# A two-helix minibinder interface on an ArsR family regulator

Target, an ArsR family transcriptional regulator from Mycobacteriales: MSGREELLDLADRWAGLFKLLGDPTRLRLLAVMHHRAPGTATVTDLAEATGVRVATASAALRAMEAAGVVSGERVGREVRYTLDNSRIHDVLHHVGFSHDSYSHESLD

Starting minibinder, 80 residues: SPSLEGLSFEEKITTILARGLLYYFEKSNELLRSVAAAVANGDIDDDPDEVDAILAERLDEIAEETKEIVRAAINDLLDQ

Here is the predicted structure of the unmutated complex.
């Protein structure tokens, strides 16, 4: 696959990721995970930090795991989630978590 | 509009994707506000299933539009 084809395939995969990542609840969950040490955030922790029901957070996290955005690890009776996709992490850093450091960039 | 000058190639790709996500977020927020206003004004029935169907279709359209914007930006970058 050529370099152009690989990059255009990346854009095509991101069509689904735009929908996944553009959801306010999912963005809040990711923001909390970005600020936590890897592998420390449980579904309950994330639900509490974002103000949603545990079932809502769980469904969102499973969807993001299926899309390769986060990874979950079962520890006893709980699952702990990590934002471990480096490109997605960098994109989220650029758009929201580093907004103060990117004050002059816009999507106009 | 915003410049990519001074960024590495990988940083340019990341920025293009980030701008795509921000475009999607802005357009989806506009849609949500528009639909909420239409329900409040009685222009759309306050029926969760009908509202969900409108949102699903329109959000799919926004995602596809965003994909084409990102593809065009990637092609422009590679054609320089």

The site is largely helical. Binder helix 1 crosses a hydrophobic surface formed by target Trp14, Phe18, Leu21, Val91 and Val95. Helix 2 follows the target from Arg4 to Lys19, meeting both nonpolar and charged side chains. Every structure here is computed, and each gain, loss or lack of change is likewise an estimate, not a measurement.

## The central surface around target Phe18

L21F enlarges a binder leucine that rests against target Phe18 and Leu21. The mutation is predicted to destabilize the complex relative to the start. No reliable pose emerges, though crowding of the new ring by its neighbours is one possibility.

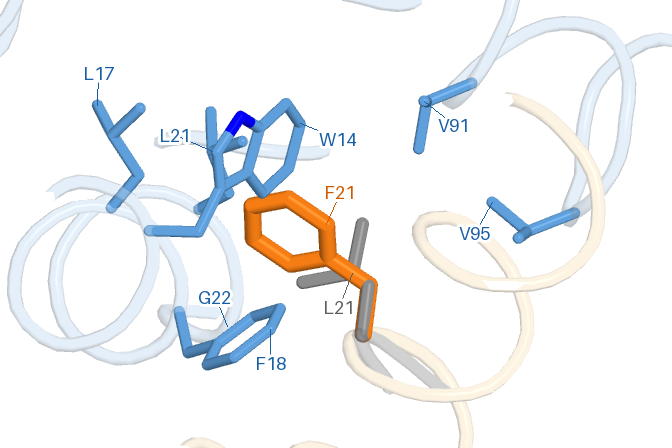
L21F is overlaid on the earlier pose near target Phe18, Leu21 and Val95, with the old side chain gray, the new one orange and target residues blue. The close-ups each come from a single predicted structure, whose polar contacts are dashed; the discussion ignores those that don't recur across predictions.

L21F+F25L repeats that mutation and shrinks binder Phe25, which covers target Gly22 and Leu27. The pair is predicted to stabilize the complex greatly and becomes the running best. Binder Phe21 keeps the leucine's contacts and adds target Gly22, Leu27, Leu92 and Val95, while Leu25 touches target Gly22. The smaller neighbour, one helical turn away, probably gives the ring room.

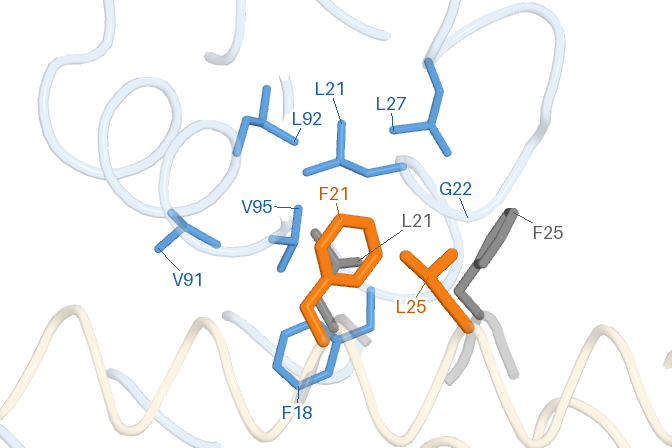
L21F+F25L is shown among target Phe18, Gly22, Leu27 and Leu92.

Y24L+A63L replaces a tyrosine lying against target Phe18 and Lys19, and an alanine beside the same lysine. The predicted effect is severely damaging, with no dependable placement. Either the lost aromatic surface or the extra bulk at position 63 could be responsible.

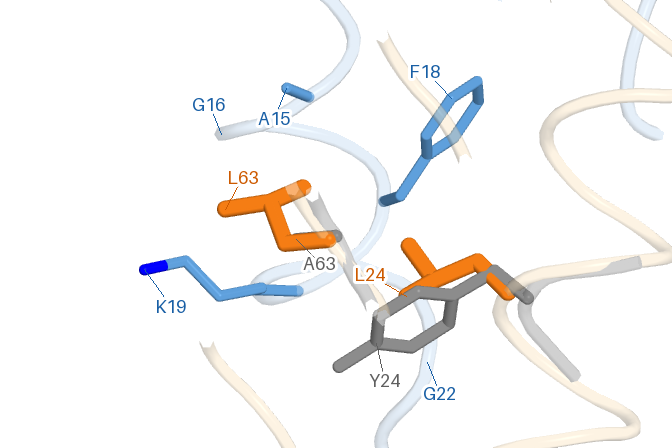
Y24L+A63L is overlaid on the earlier pose beside target Ala15, Phe18 and Lys19.

## Target Arg4 to Phe18 and the adjoining Val95 patch

G20F+L78E alters a glycine that grazes target Phe18 and a leucine against target Arg4 and Leu7. Strong destabilization is predicted, and the binding geometry is uncertain. A ring may not fit in the glycine's space, and glutamate is a poor partner for leucine.

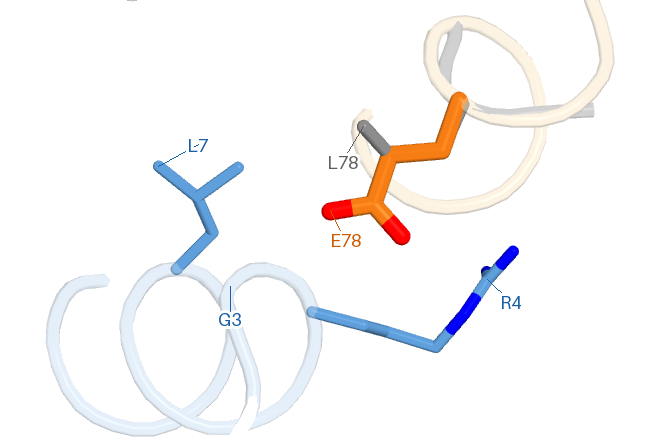
L78E is superimposed on the earlier pose near target Gly3, Arg4 and Leu7.

In A18L+L59Y+V70M+R71M, the original alanine meets target His94, the leucine brushes target Lys19, and the valine touches target Ala11 and Phe18. The arginine lies along target Leu8 and pairs with its Asp12. This variant is predicted to be very damaging. Without a trustworthy pose, removal of the salt bridge is only one candidate cause.

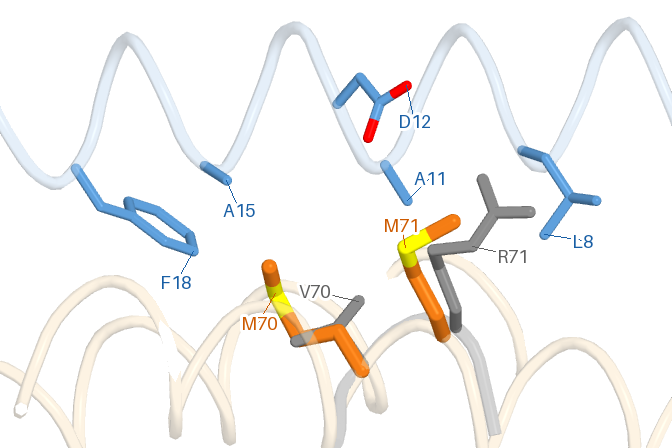
V70M+R71M appears with target Leu8, Ala11, Asp12 and Phe18.

F21W+Y24L enlarges the binder's central ring and removes the tyrosine from target Phe18 and Lys19. Together they are predicted to destabilize the complex sharply, leaving contacts unresolved. Both variants containing Y24L fare poorly, which suggests that the tyrosine matters without isolating it.

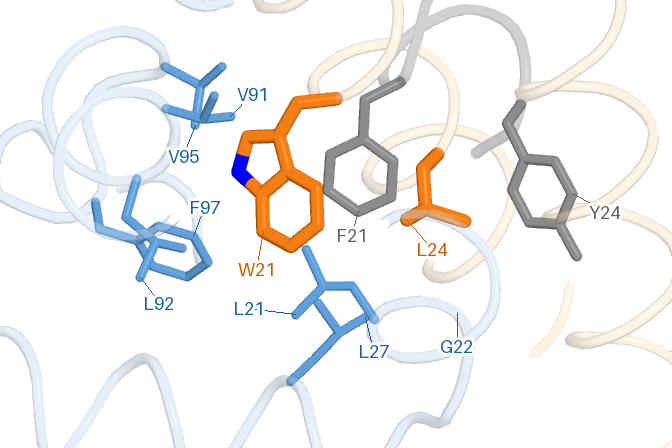
F21W+Y24L is shown near target Leu21, Leu27, Leu92 and Val95.

F21L+E64D+R71E+N75E returns the central ring to leucine, shortens a glutamate with no steady partner, and changes the residues paired with target Asp12 and Arg4. Heavy damage is predicted, with no convincing pose. Repulsion between binder Glu71 and target Asp12 plausibly contributes.

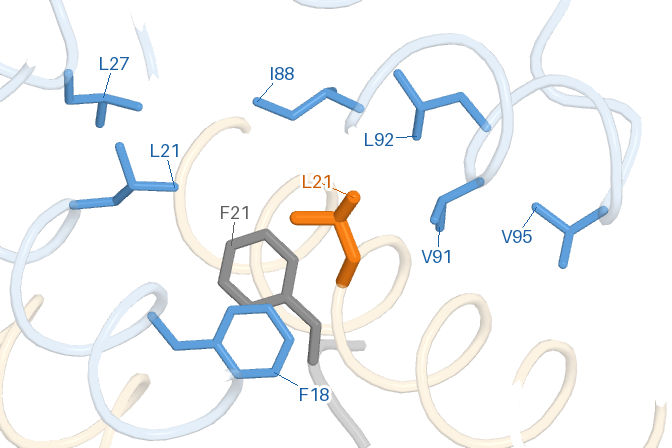
F21L is drawn among target Phe18, Leu21, Leu27 and Val95.

D79W exchanges an aspartate that forms a salt bridge with target Arg4. This mutation alone is predicted to destabilize the complex severely. The tryptophan cannot be placed reliably, but the result suggests that this end of helix 2 needs its negative charge or cannot accept the bulk.

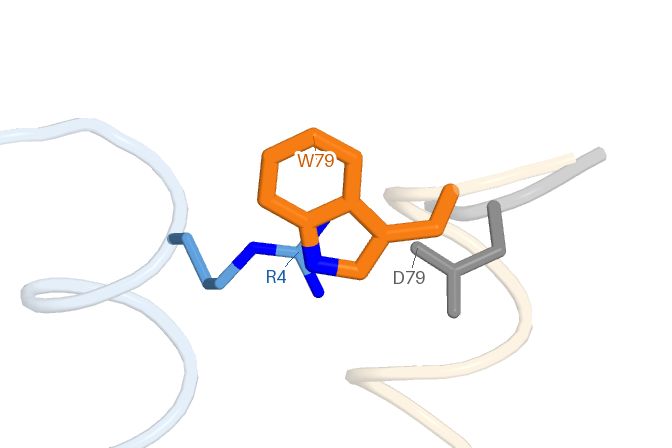
D79W is laid onto the earlier pose beside target Arg4.

L22W+N75Y puts aromatics in place of a leucine touching target Val95 and an asparagine hydrogen-bonded to target Arg4. The combination is predicted to be highly damaging. Its geometry is unsettled, and either ring may be too large.

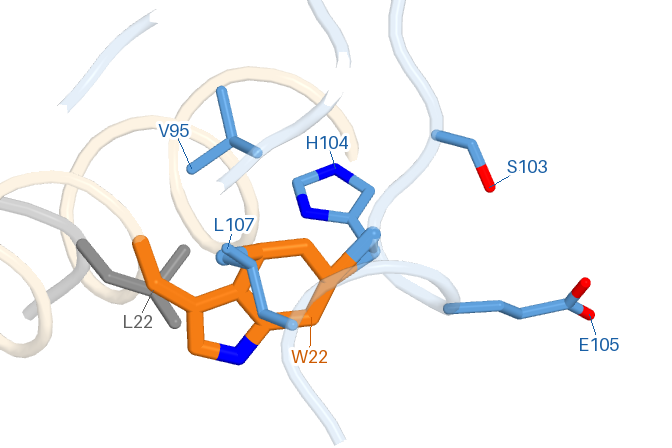
L22W appears near target Val95, His104 and Leu107.

E30K+T66I reverses a charge that has no regular target contact and replaces a threonine against target Phe18. The prediction is a large destabilization. Isoleucine might seem suited to an aromatic neighbour, and no credible pose is available to explain the loss.

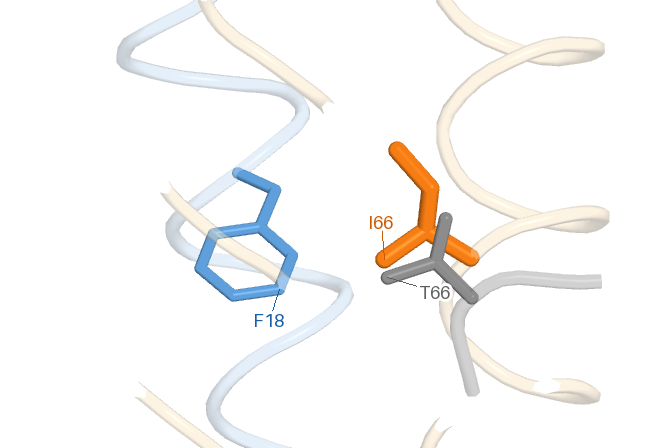
T66I is shown beside target Phe18.

I74F changes an isoleucine that sits against target Leu7 and Leu8. It is predicted to be advantageous and joins the running best. The ring contacts target Leu7, Leu10 and Ala11, while binder Phe9 loses its contact with target Leu7. Broader coverage of this nonpolar patch probably outweighs that loss.

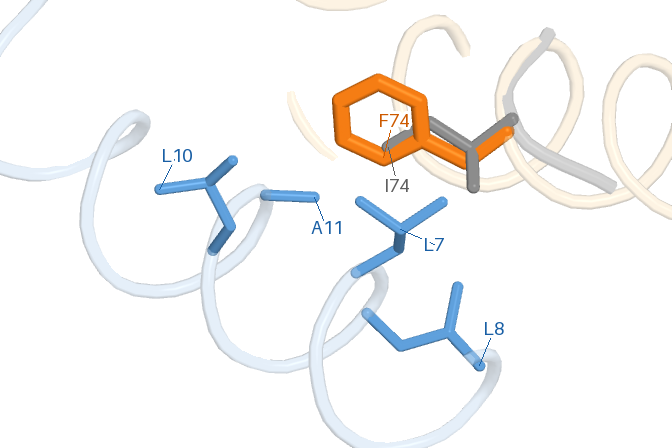
I74F is drawn with target Leu7, Leu8, Leu10 and Ala11.

## The polar rim and the hydrophobic centre

L32R+D52K+A56D+L59N changes three positions without steady target contacts, plus binder Leu59, which only skims target Lys19. The set is predicted to stabilize the complex, and all four mutations are carried forward. Binder Arg32 meets target Pro24 and hydrogen-bonds to the backbone of target Ser106. Binder Asp56 forms a salt bridge and a backbone hydrogen bond with target Lys19, which now lies against binder Asn59 and Asp60 instead of Ala63. Binder Lys52 finds no lasting partner. The added polar contacts probably help, although no single mutation can be credited.

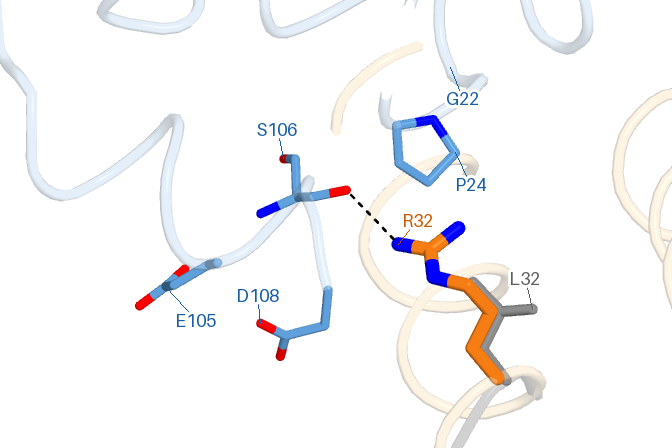
L32R is shown near target Pro24, Ser106 and Asp108.

T15I+F21L replaces a threonine just reaching target His94 and the ring spanning the central surface. The pair is predicted to be tolerated, with about the same standing as the running best, which is retained. Binder Ile15 settles against target His94, and binder Leu17 gains target Val91. Binder Leu21 keeps only target Phe18, Leu21 and Val95, and packing around target Lys19 thins. Gains may offset losses, so phenylalanine is not indispensable in this setting.

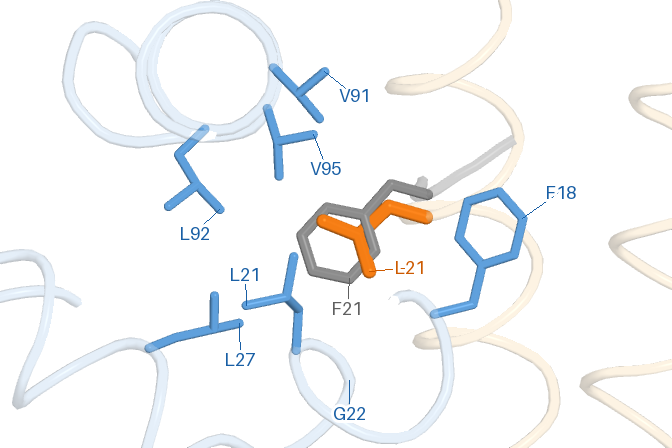
F21L appears among target Phe18, Leu21, Leu92 and Val95.

N75D puts a charge on the residue hydrogen-bonded to target Arg4. Predicted stability is essentially unchanged, and the asparagine stays. A salt bridge forms, but the cost of stripping water from the charges may cancel its benefit.

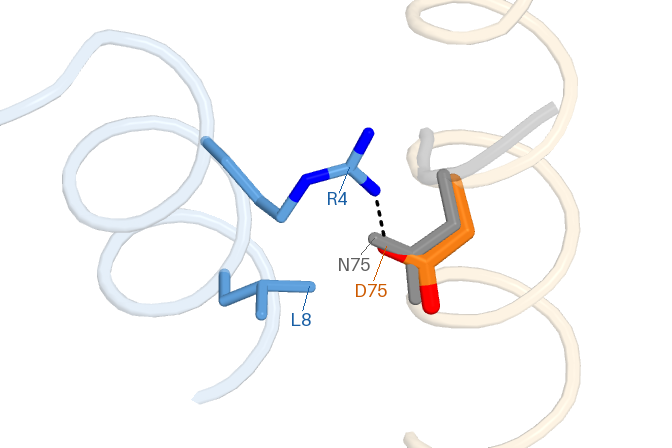
N75D is drawn beside target Arg4 and Leu8.

F21S+L22I swaps the central ring for serine and changes the adjacent leucine on target Val95. The variant is predicted to be deeply damaging and has no well-defined pose. A small polar residue probably leaves the hydrophobic centre poorly covered.

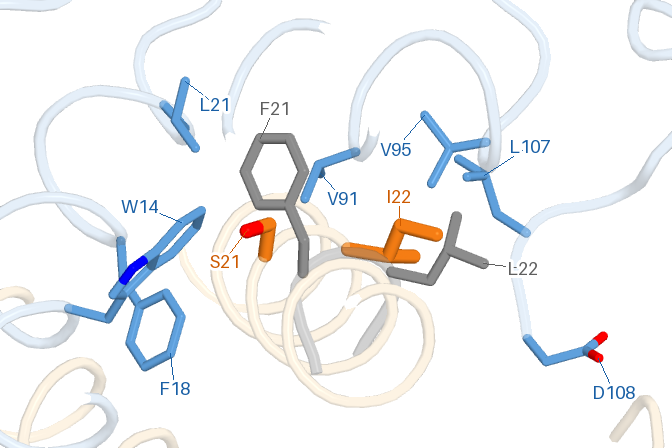
F21S+L22I is shown with target Trp14, Phe18, Val91 and Val95.

V70F+L78E alters the valine on target Ala11 and Phe18 and the leucine on target Arg4 and Leu7. Here the complex is predicted to be greatly destabilized. Both positions keep their partners, and binder Phe70 adds target Trp14. However, binder Phe21 loses target Gly22 and Leu92, and binder Asp56 loses its salt bridge. The new ring may wedge the surfaces apart, while L78E, common to two poor variants, puts charge against a nonpolar residue.

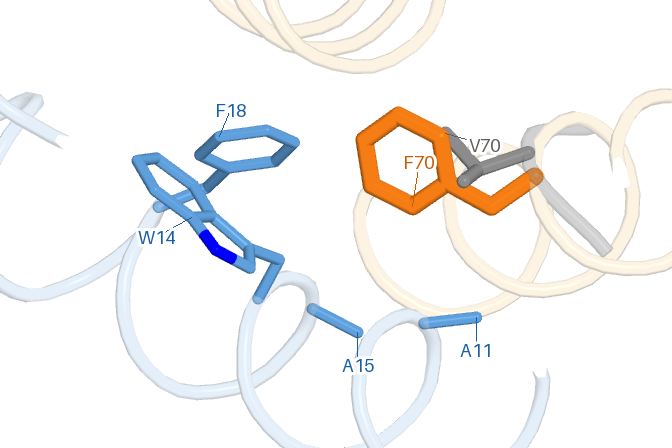
V70F appears against target Ala11, Trp14 and Phe18.

A63W enlarges an alanine in faint contact with target Ala15. Severe damage is predicted. The tryptophan lies against that alanine and hydrogen-bonds to its backbone, but binder Leu17 leaves target Leu10 and Arg87, and binder Asp56 no longer bridges to target Lys19. Bulk here seems to buy a local contact at the expense of the wider fit.

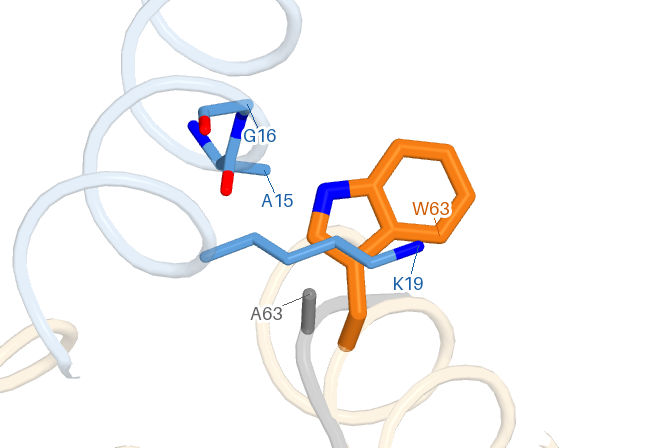
A63W is drawn with target Ala15, Gly16 and Lys19.

E10D+F21S shortens the glutamate paired with target Arg87 and removes the central ring. These mutations are predicted to destabilize the complex. Binder Asp10 keeps the salt bridge and binder Thr14 adds a hydrogen bond to the same arginine, but Ser21 scarcely reaches the target, and contacts with target Lys19 fall away. Lost hydrophobic burial is the likeliest cause.

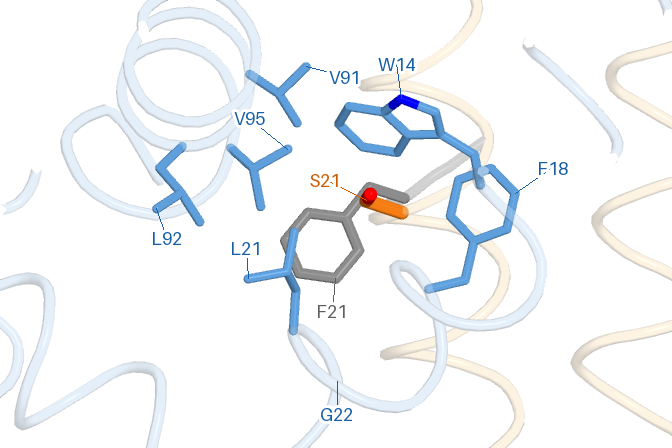
F21S is shown facing target Trp14, Phe18, Val91 and Val95.

Y23L+E26K+N29S+E64D changes residues that lack persistent target contacts. It is predicted to be tolerated without benefit, so the running best stands. The new side chains also find no steady partners. Binder Asp56 loses its salt bridge with target Lys19, suggesting that this bridge alone is not decisive.

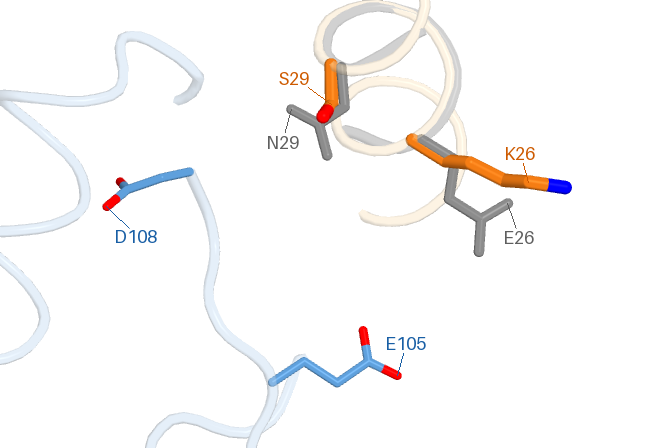
E26K+N29S appears with target Glu105 and Asp108.

## The whole interface

The best design overall carries L21F+F25L+L32R+D52K+A56D+L59N+I74F. It is predicted to form a far more stable complex than the start, with a confidently modelled interface.

Its sequence: SPSLEGLSFEEKITTILARGFLYYLEKSNELRRSVAAAVANGDIDDDPDEVKAILDERNDEIAEETKEIVRAAFNDLLDQ

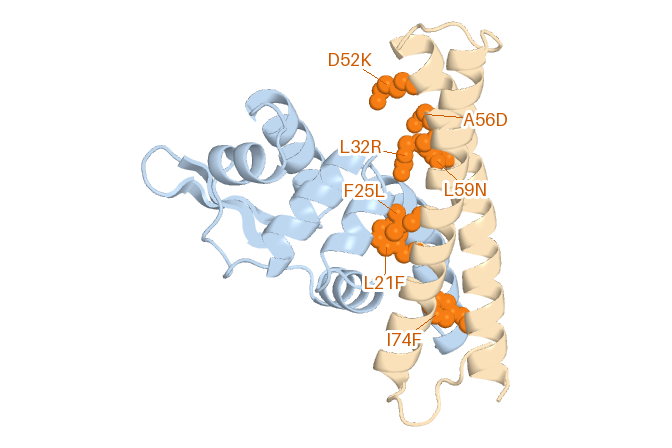
The final complex has the target in pale blue and the binder in pale orange, with side chains that differ from the start as orange spheres.

The predictions favor a closely fitted hydrophobic centre. On the binder, that means Phe21 paired with the smaller Leu25, although leucine at 21 is tolerated alongside Ile15. They favor Phe74 over target Leu7, Leu10 and Ala11. Binder Leu22, Tyr24, Thr66, Val70 and Leu78 appear worth keeping, though that evidence comes from combined mutations.

At the rim, the predictions favor complementary polar groups: Asp79 and either asparagine or aspartate at 75 facing target Arg4, Arg71 facing target Asp12, acidic and polar residues around target Lys19, and Arg32 reaching the target backbone at Ser106. They disfavor serine at binder position 21, phenylalanines at both 21 and 25, tryptophan at 63 or 79, and combinations that place glutamate at 71 or 78.